Reshaping a helical minibinder against a pyridoxamine 5'-phosphate oxidase domain protein

The surface this binder covers belongs to a pyridoxamine 5'-phosphate oxidase N-terminal domain-containing protein. It takes in parts of several strands, a run of arginines and lysine where a loop enters a helix, and a histidine-bearing helix that trails into a second loop. The binder, 75 residues long, faces it with its first two helices.

Target sequence: MGDQTNDHSDYTDSYEDVSKFVLSGDREATLLEKQTECTFMWTTSTGDPVGVIMNFVYLDGAFWVTCTRRRKRVPAVEARPRVSVAISSRGTDIGVSQAVTYKGDAEVLDDRATLDWFYPVLAAKVRPGDATKQAAFVAHLDSPGRMVIKITPDTRIGFDSEAMFANSPAGSTTTTV

Starting binder: SILDFINDVVEMLPDQSVNKVDRLADEYEASGETDNAILREILEELARLIKKFPSPFLDDKKKIIKEAIEELDKQ

Predicted complex (target, then binder):
Amino acid sequence: MGDQTNDHSDYTDSYEDVSKFVLSGDREATLLEKQTECTFMWTTSTGDPVGVIMNFVYLDGAFWVTCTRRRKRVPAVEARPRVSVAISSRGTDIGVSQAVTYKGDAEVLDDRATLDWFYPVLAAKVRPGDATKQAAFVAHLDSPGRMVIKITPDTRIGFDSEAMFANSPAGSTTTTV
Amino acid sequence: SILDFINDVVEMLPDQSVNKVDRLADEYEASGETDNAILREILEELARLIKKFPSPFLDDKKKIIKEAIEELDKQ
């Protein structure tokens, strides 16, 4: 019972981080609802950061993306599950500049239950109000090589232009320049 | 391989636009990478996507796709 090698990290994580990740408020929730694309970022075996634009859903406290198993990102996140996800207001009807980066752990899922709920949820988000386009979207997604990446966030780095003044260093108090 | 090339091209296209290519690539792989009718469908869809989402970073890929379709026409 005296394995000392794990006590430091378990004790620190358990003692300092007893709450689960939650959104900061309605503005963040609105961003995640309205934006359909994120930058998904992972690390290669040589330590290089790589990012790609992917459709996503935020649901059940996690970000969900999908790709075919043939993508290089799949074995990369299986070996190194620490990833990040960036989302901005660009391209949405949100009238202000917002950006949030999340850090978290990736999990590759391909069980039928996950696929069956995820595909229609994603299709409804990216093709809202059009059942025919949603069905076509699901039909193209549902192939044997496709899987889902679930990203459970634990850290947020946010920017919101209406809150930019409040988050700036003391020397950046000008709001009209 | 042809599947590696296909994957390299789709990684340079909008994520939501390549689902049909990915499905066809699964079918091509299941054929043992021998069904030239499926391969032609993949190459034609990639050519369509590159025209819809043009980028100078895809110019070399566009040329390779055109040449591959021409090679299939010789068979």

All the structures and binding outcomes here are predictions, with no measured affinities behind them. Each mutant is made from the best design so far, called the baseline, and compared with it.

1. Changing the binder's lysine 20 to tyrosine, in helix 2, is predicted to strengthen binding. Both side chains rest against the target's His140. Tyrosine may be the better partner for that ring, though the contacts alone do not show why. In helix 1, the binder's Asn7 moves its hydrogen bond from the side chain of the target's Arg71 to that of Arg70, and the binder's Glu11 slips off Arg71. Tyr20 joins the baseline.

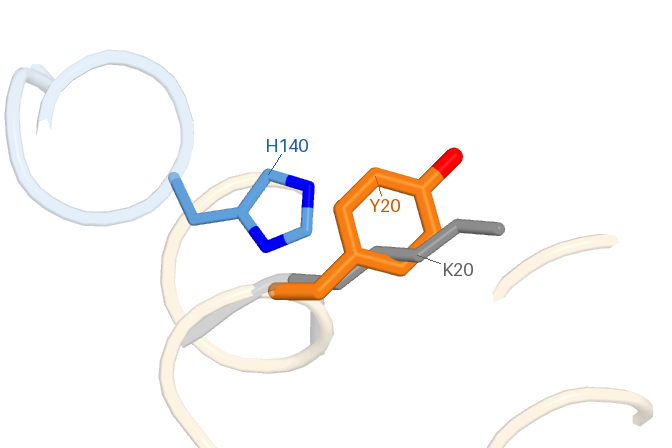
Lysine 20 to tyrosine beside the target's His140, with the old side chain in gray, the new one in orange and the target in blue. Throughout, dashed lines are the polar contacts of just the one model drawn; the description keeps to bonds found in a majority of the models.

2. Alanine 25 to glycine together with aspartate 26 to asparagine, both in helix 2, is predicted to weaken binding. Position 25 only grazes the target's Arg70 either way. Asp26, however, forms a salt bridge with Arg70 and hydrogen bonds with the target's Thr68, Ser143 and Gly145 backbone. Neutral asparagine keeps a hydrogen bond to Arg70 and finds the backbone of Pro144, but gives up the charge pairing. That loss is a plausible cause, although glycine could also loosen the helix. Neither change is kept.

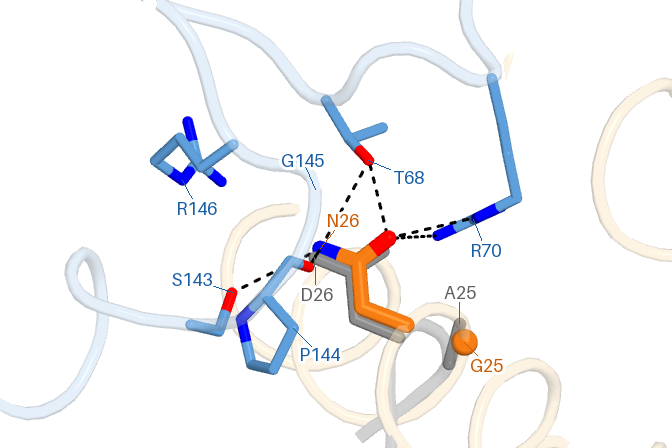
Alanine 25 to glycine and aspartate 26 to asparagine, with the target's Thr68, Arg70 and Ser143 through Arg146.

3. Asparagine 7 to tryptophan, in helix 1, is predicted to destabilize the complex severely. The asparagine lies against the target's Arg70 and hydrogen bonds to it, whereas the mutant cannot be placed on the target with any confidence. A large indole ring probably fits poorly in this polar spot, and the baseline keeps its asparagine.

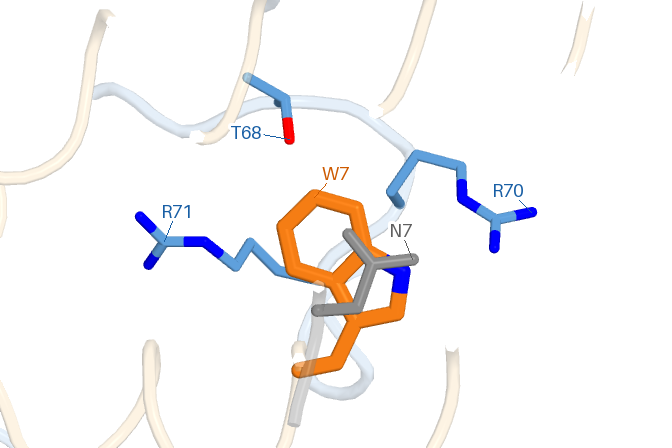
Asparagine 7 to tryptophan near the target's Thr68, Arg70 and Arg71.

4. The next mutant combines glutamate 11 to serine, in helix 1, with aspartate 26 to threonine, and it is predicted to diminish binding sharply. Again no reliable binding arrangement emerges. Glu11 only brushes the target's Arg71 and Lys72, while Asp26 ties Arg70 to the loop around the target's Ser143. This makes position 26 the likelier culprit, but both changes remove a negative charge and their effects cannot be separated. Both are dropped.

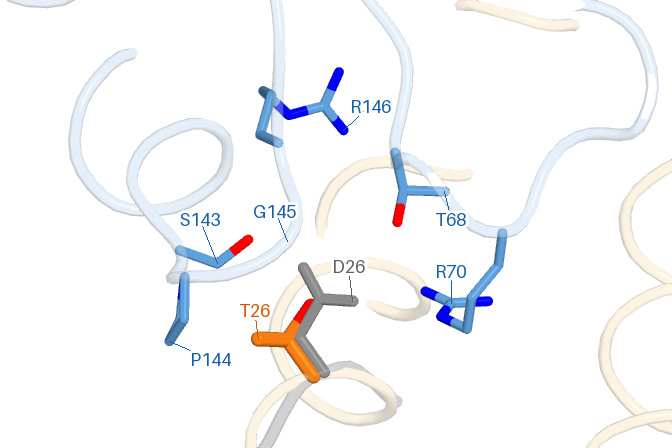
Aspartate 26 to threonine, with the mutant laid onto the earlier design's pose, among the target's Thr68, Arg70 and Ser143 through Arg146.

5. Asparagine 7 to aspartate, paired with arginine 23 to lysine in helix 2, is predicted to stabilize the complex. Asp7 still leans on the target's Arg70 and now forms salt bridges with both Arg70 and Arg71. Lys23 does what the arginine did, hydrogen bonding to the backbone of the target's Ala139 and Asp142 and lying against His140 and Ser143. The binder's Asp22 loses its salt bridge to the target's Arg146. An added acid of the same size beside two arginines is an attractive explanation, though neither change is tested alone. Both enter the baseline.

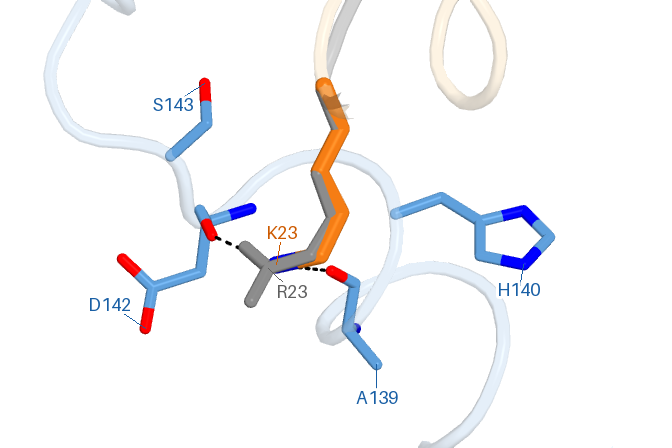
Arginine 23 to lysine beside the target's Ala139, His140, Asp142 and Ser143.

6. With aspartate 15 to phenylalanine and lysine 23 to glutamine, both in helix 2, the mutant is predicted to weaken binding greatly. Asp15 sits on the target's Val52 and Met54 and pairs with Arg73. Phenylalanine spreads over the target's Glu37, Ile53, Met54 and Asn55 but cannot supply that salt bridge. Gln23 loses the lysine's backbone hydrogen bonds and only skims the target's His140. Between them, the binder's Asn19 lets go of the target's Leu141 and Arg146. The new ring contacts apparently cannot repay these losses, and the baseline stands.

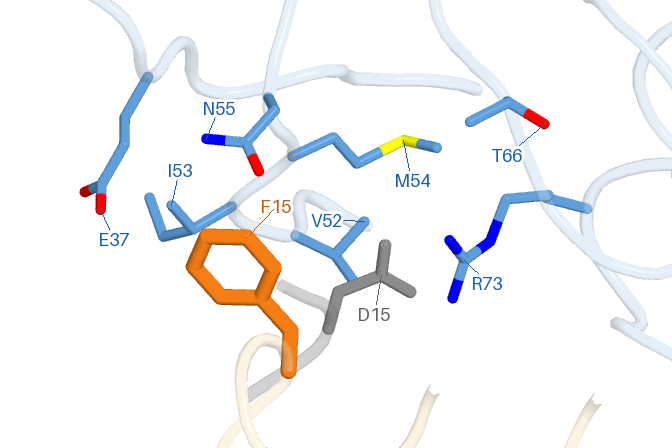
Aspartate 15 to phenylalanine, with the target's Glu37, Val52 through Asn55, Thr66 and Arg73.

7. Valine 10 to alanine in helix 1, plus isoleucine 69 to leucine in helix 4, is predicted to boost binding. The valine presses on the target's Arg71, which the alanine hardly reaches, and the binder's position 69 has no lasting contact with the target in either form. Elsewhere, the binder's Asp22 regains its salt bridge to the target's Arg146, and its Glu29 gains one to the target's Arg69. A smaller side chain may let the helices settle more closely, or leucine may suit the binder's own fold. Both changes are carried forward.

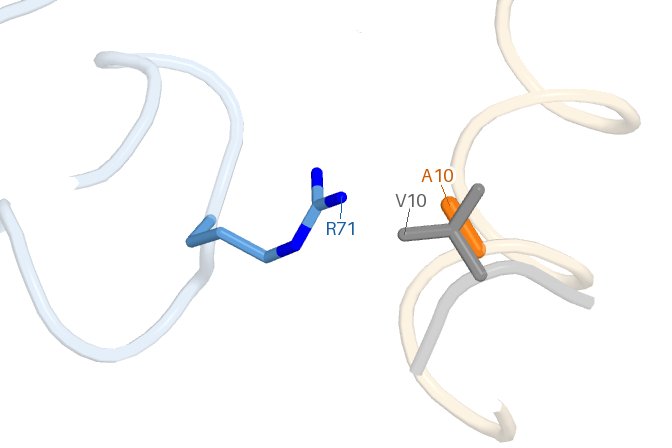
Valine 10 to alanine next to the target's Arg71.

8. Glutamine 16 to glycine, in helix 2, is predicted to leave binding about the same. The hydrogen bond to the target's Glu37 disappears, and glycine makes only glancing contact with the target's Asn55 and Phe137. The binder's neighboring Asp15 gives up the target's Val52 and Arg73 for a hydrogen bond to the Asn55 backbone. The glutamine seems dispensable, but with nothing gained it stays in the baseline.

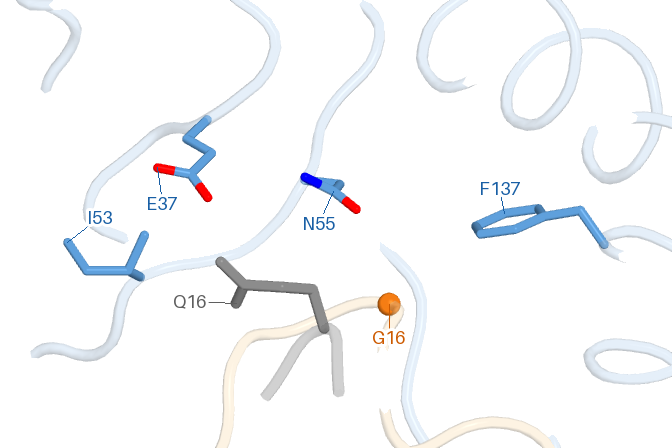
Glutamine 16 to glycine, with the target's Glu37, Ile53, Asn55 and Phe137.

9. Combining glutamate 11 to aspartate with glutamine 16 to glycine is predicted to destabilize the complex. Asp11 forms a salt bridge with the target's Arg71, which the glutamate only brushed, while Gly16 loses the bond to the target's Glu37. Since the glycine made little difference alone, suspicion falls on the aspartate despite its new contact. The mutant is set aside.

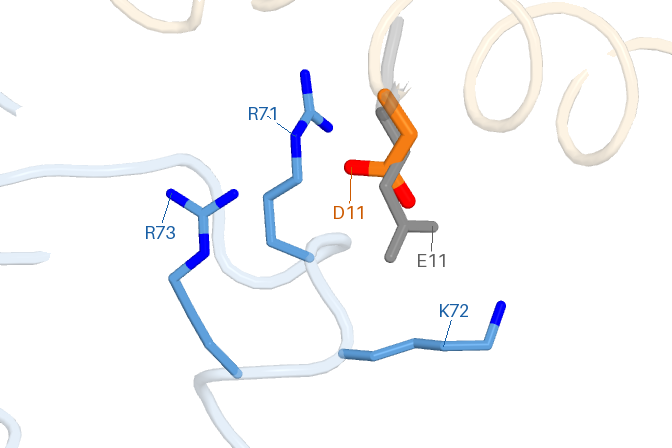
Glutamate 11 to aspartate beside the target's Arg71, Lys72 and Arg73.

10. Phenylalanine 5 to asparagine and glutamate 11 to aspartate, both in helix 1, are together predicted to diminish binding. Here Asp11 pairs with the target's Arg73. Position 5 makes no sustained contact with the target, although losing a large hydrophobic side chain could disturb the binder's own packing. The binder's Leu3 comes off the target's Arg70, and its Glu29 parts from the target's Arg69. The baseline is unchanged.

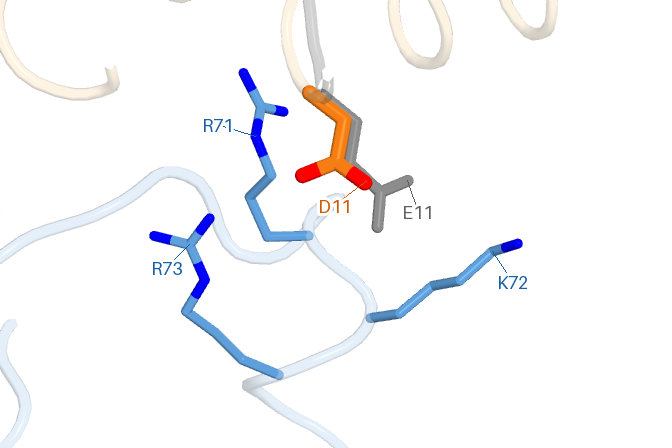
Glutamate 11 to aspartate, shown with the target's Arg71 through Arg73.

11. Glutamate 11 to aspartate, this time with isoleucine 65 to valine in helix 4, is predicted to weaken binding. Asp11 again reaches the target's Arg73, and position 65 stays clear of the target. Every mutant with Asp11 has now gained a salt bridge and fared worse, which the contacts do not explain. One possibility is that aspartate supports the helix less well than glutamate. Neither change is retained.

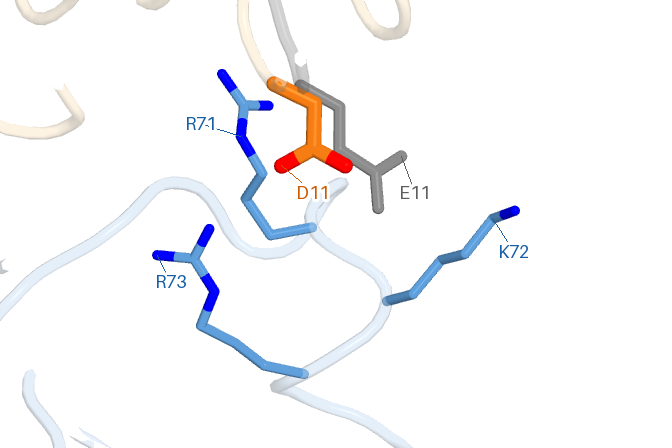
Glutamate 11 to aspartate near the target's Arg71, Lys72 and Arg73.

12. Alanine 10 to methionine, made with tyrosine 20 to phenylalanine, is predicted to destabilize the complex greatly. Met10 lies against the target's Arg70, while Phe20, lacking the hydroxyl, no longer holds contact with the target's His140. The binder's Asp8, Glu11 and Asp15 find new salt bridges, but its Asp7 loses the target's Arg71 and its Asn19 loses Arg146. Extra bulk at position 10 may shift the binder, or the hydroxyl may matter. Ala10 and Tyr20 remain.

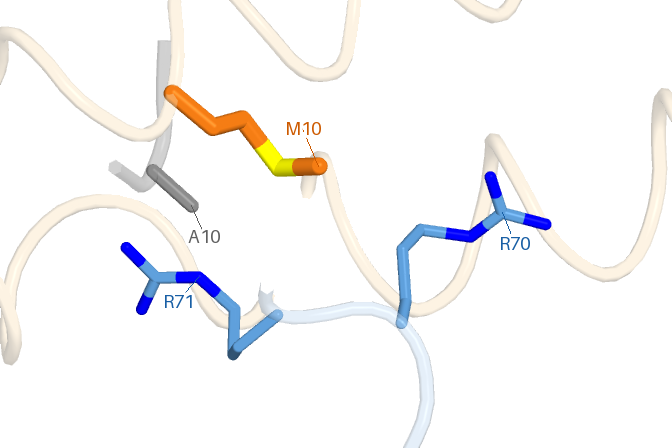
Alanine 10 to methionine beside the target's Arg70 and Arg71.

13. Tyrosine 20 to lysine, along with glutamate 44 to isoleucine in helix 3, is predicted to diminish binding steeply. Unlike the starting design's lysine, this one does not stay on the target's His140, and position 44 has no regular target contact before or after. Helix 1 trades partners too: Leu3 and Asp7 lose contacts with the target's Arg70 and Arg71 pair, while Asp8 and Glu11 gain contacts at Lys72 and Arg71. The result fits a preference for tyrosine, though Ile44 may contribute. Both changes are discarded.

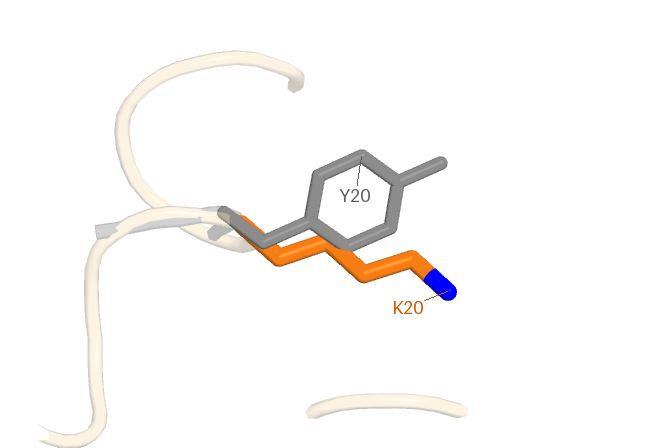
Tyrosine 20 to lysine, with the old binder laid onto the new pose and no target residue near enough to draw.

14. On its own, aspartate 15 to glycine is predicted to weaken binding drastically. Glycine neither rests on the target's Val52 and Met54 nor pairs with Arg73. The damage spreads, as the binder's Gln16 and Asn19 lose their hydrogen bonds to the target's Glu37 and Arg146. The binder's Glu11 picks up the target's Arg71 and Arg73, without rescuing the result. Asp15 probably helps seat the start of helix 2, and it stays.

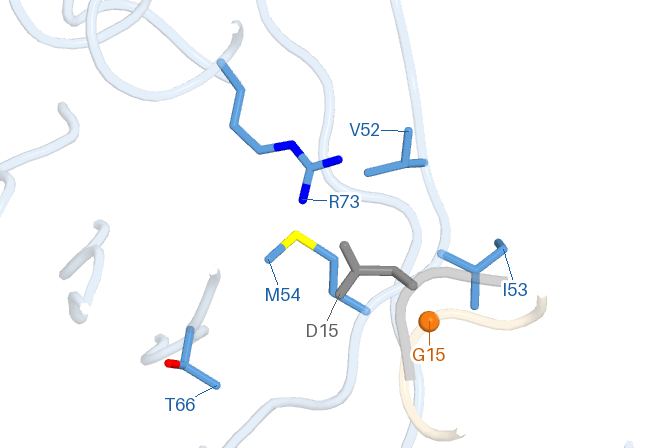
Aspartate 15 to glycine, with the target's Val52 through Met54, Thr66 and Arg73.

15. Glutamine 16 to lysine is predicted to make little difference to binding. The hydrogen bond with the target's Glu37 becomes a salt bridge, with the lysine lying against that residue. As glycine also had little effect here, this contact seems to count for little. The baseline keeps Gln16.

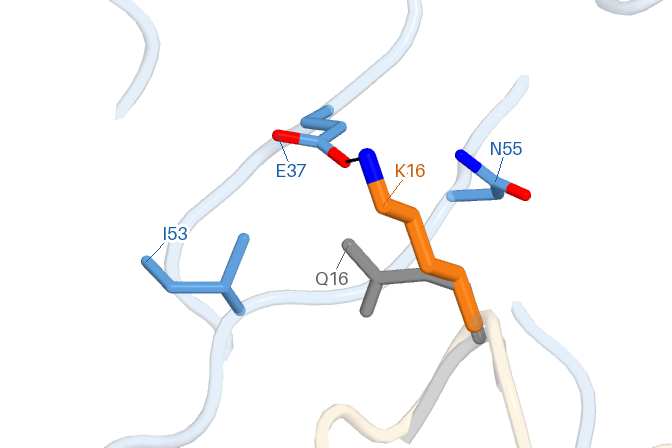
Glutamine 16 to lysine near the target's Glu37, Ile53 and Asn55.

16. Aspartate 60 to lysine, in helix 4, is predicted to leave the complex about as stable as before. Neither side chain engages the target, which is probably why reversing the charge is tolerated. The change is not adopted.

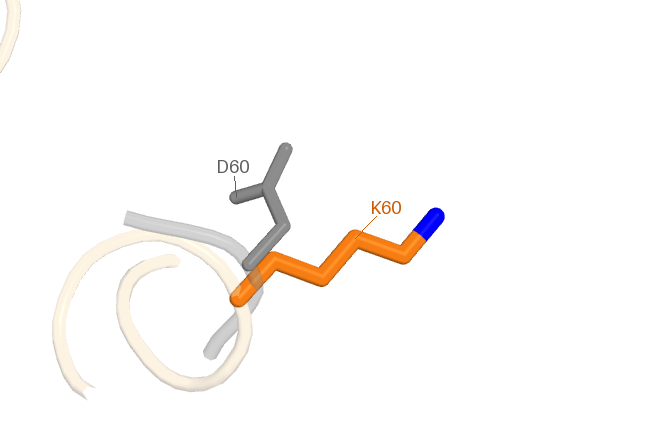
Aspartate 60 to lysine, with no target residue close enough to be drawn.

The best design overall is mutant 7, which carries Asp7, Ala10, Tyr20, Lys23 and Leu69. It is predicted to bind far more strongly than the starting design, and its interface is modelled with confidence.

Final binder: SILDFIDDVAEMLPDQSVNYVDKLADEYEASGETDNAILREILEELARLIKKFPSPFLDDKKKIIKEALEELDKQ

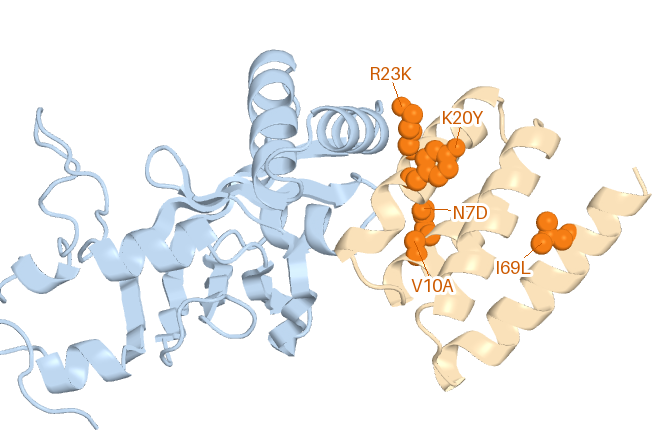
The whole final complex, with the target in pale blue, the binder in pale orange and the side chains that differ from the start as orange spheres.

For this target, the predictions favor well-placed acids facing its arginines. The binder's Asp7 pairs with the target's Arg70 and Arg71, Asp15 with Arg73, Asp22 with Arg70, Arg71 and Arg146, Asp26 with Arg69 and Arg70, and Glu29 with Arg69. Asp15 has the most direct support, while Asp22 and Glu29 are never varied. Around the target's His140, the favored binder has tyrosine at 20, asparagine at 19 reaching to the target's Arg146, and a long basic side chain at 23 that can hydrogen bond to the target's backbone. A small residue appears to suit binder position 10, and positions 16 and 60 tolerate the substitutions tried.

The predictions argue against tryptophan at binder position 7 and glycine at 15. With less certainty, because those changes come in pairs, they also disfavor phenylalanine at 15, neutral residues at 23 or 26, replacing Tyr20, and aspartate at 11. New salt bridges alone are no guide, since several mutants gain them and are still predicted to bind more weakly.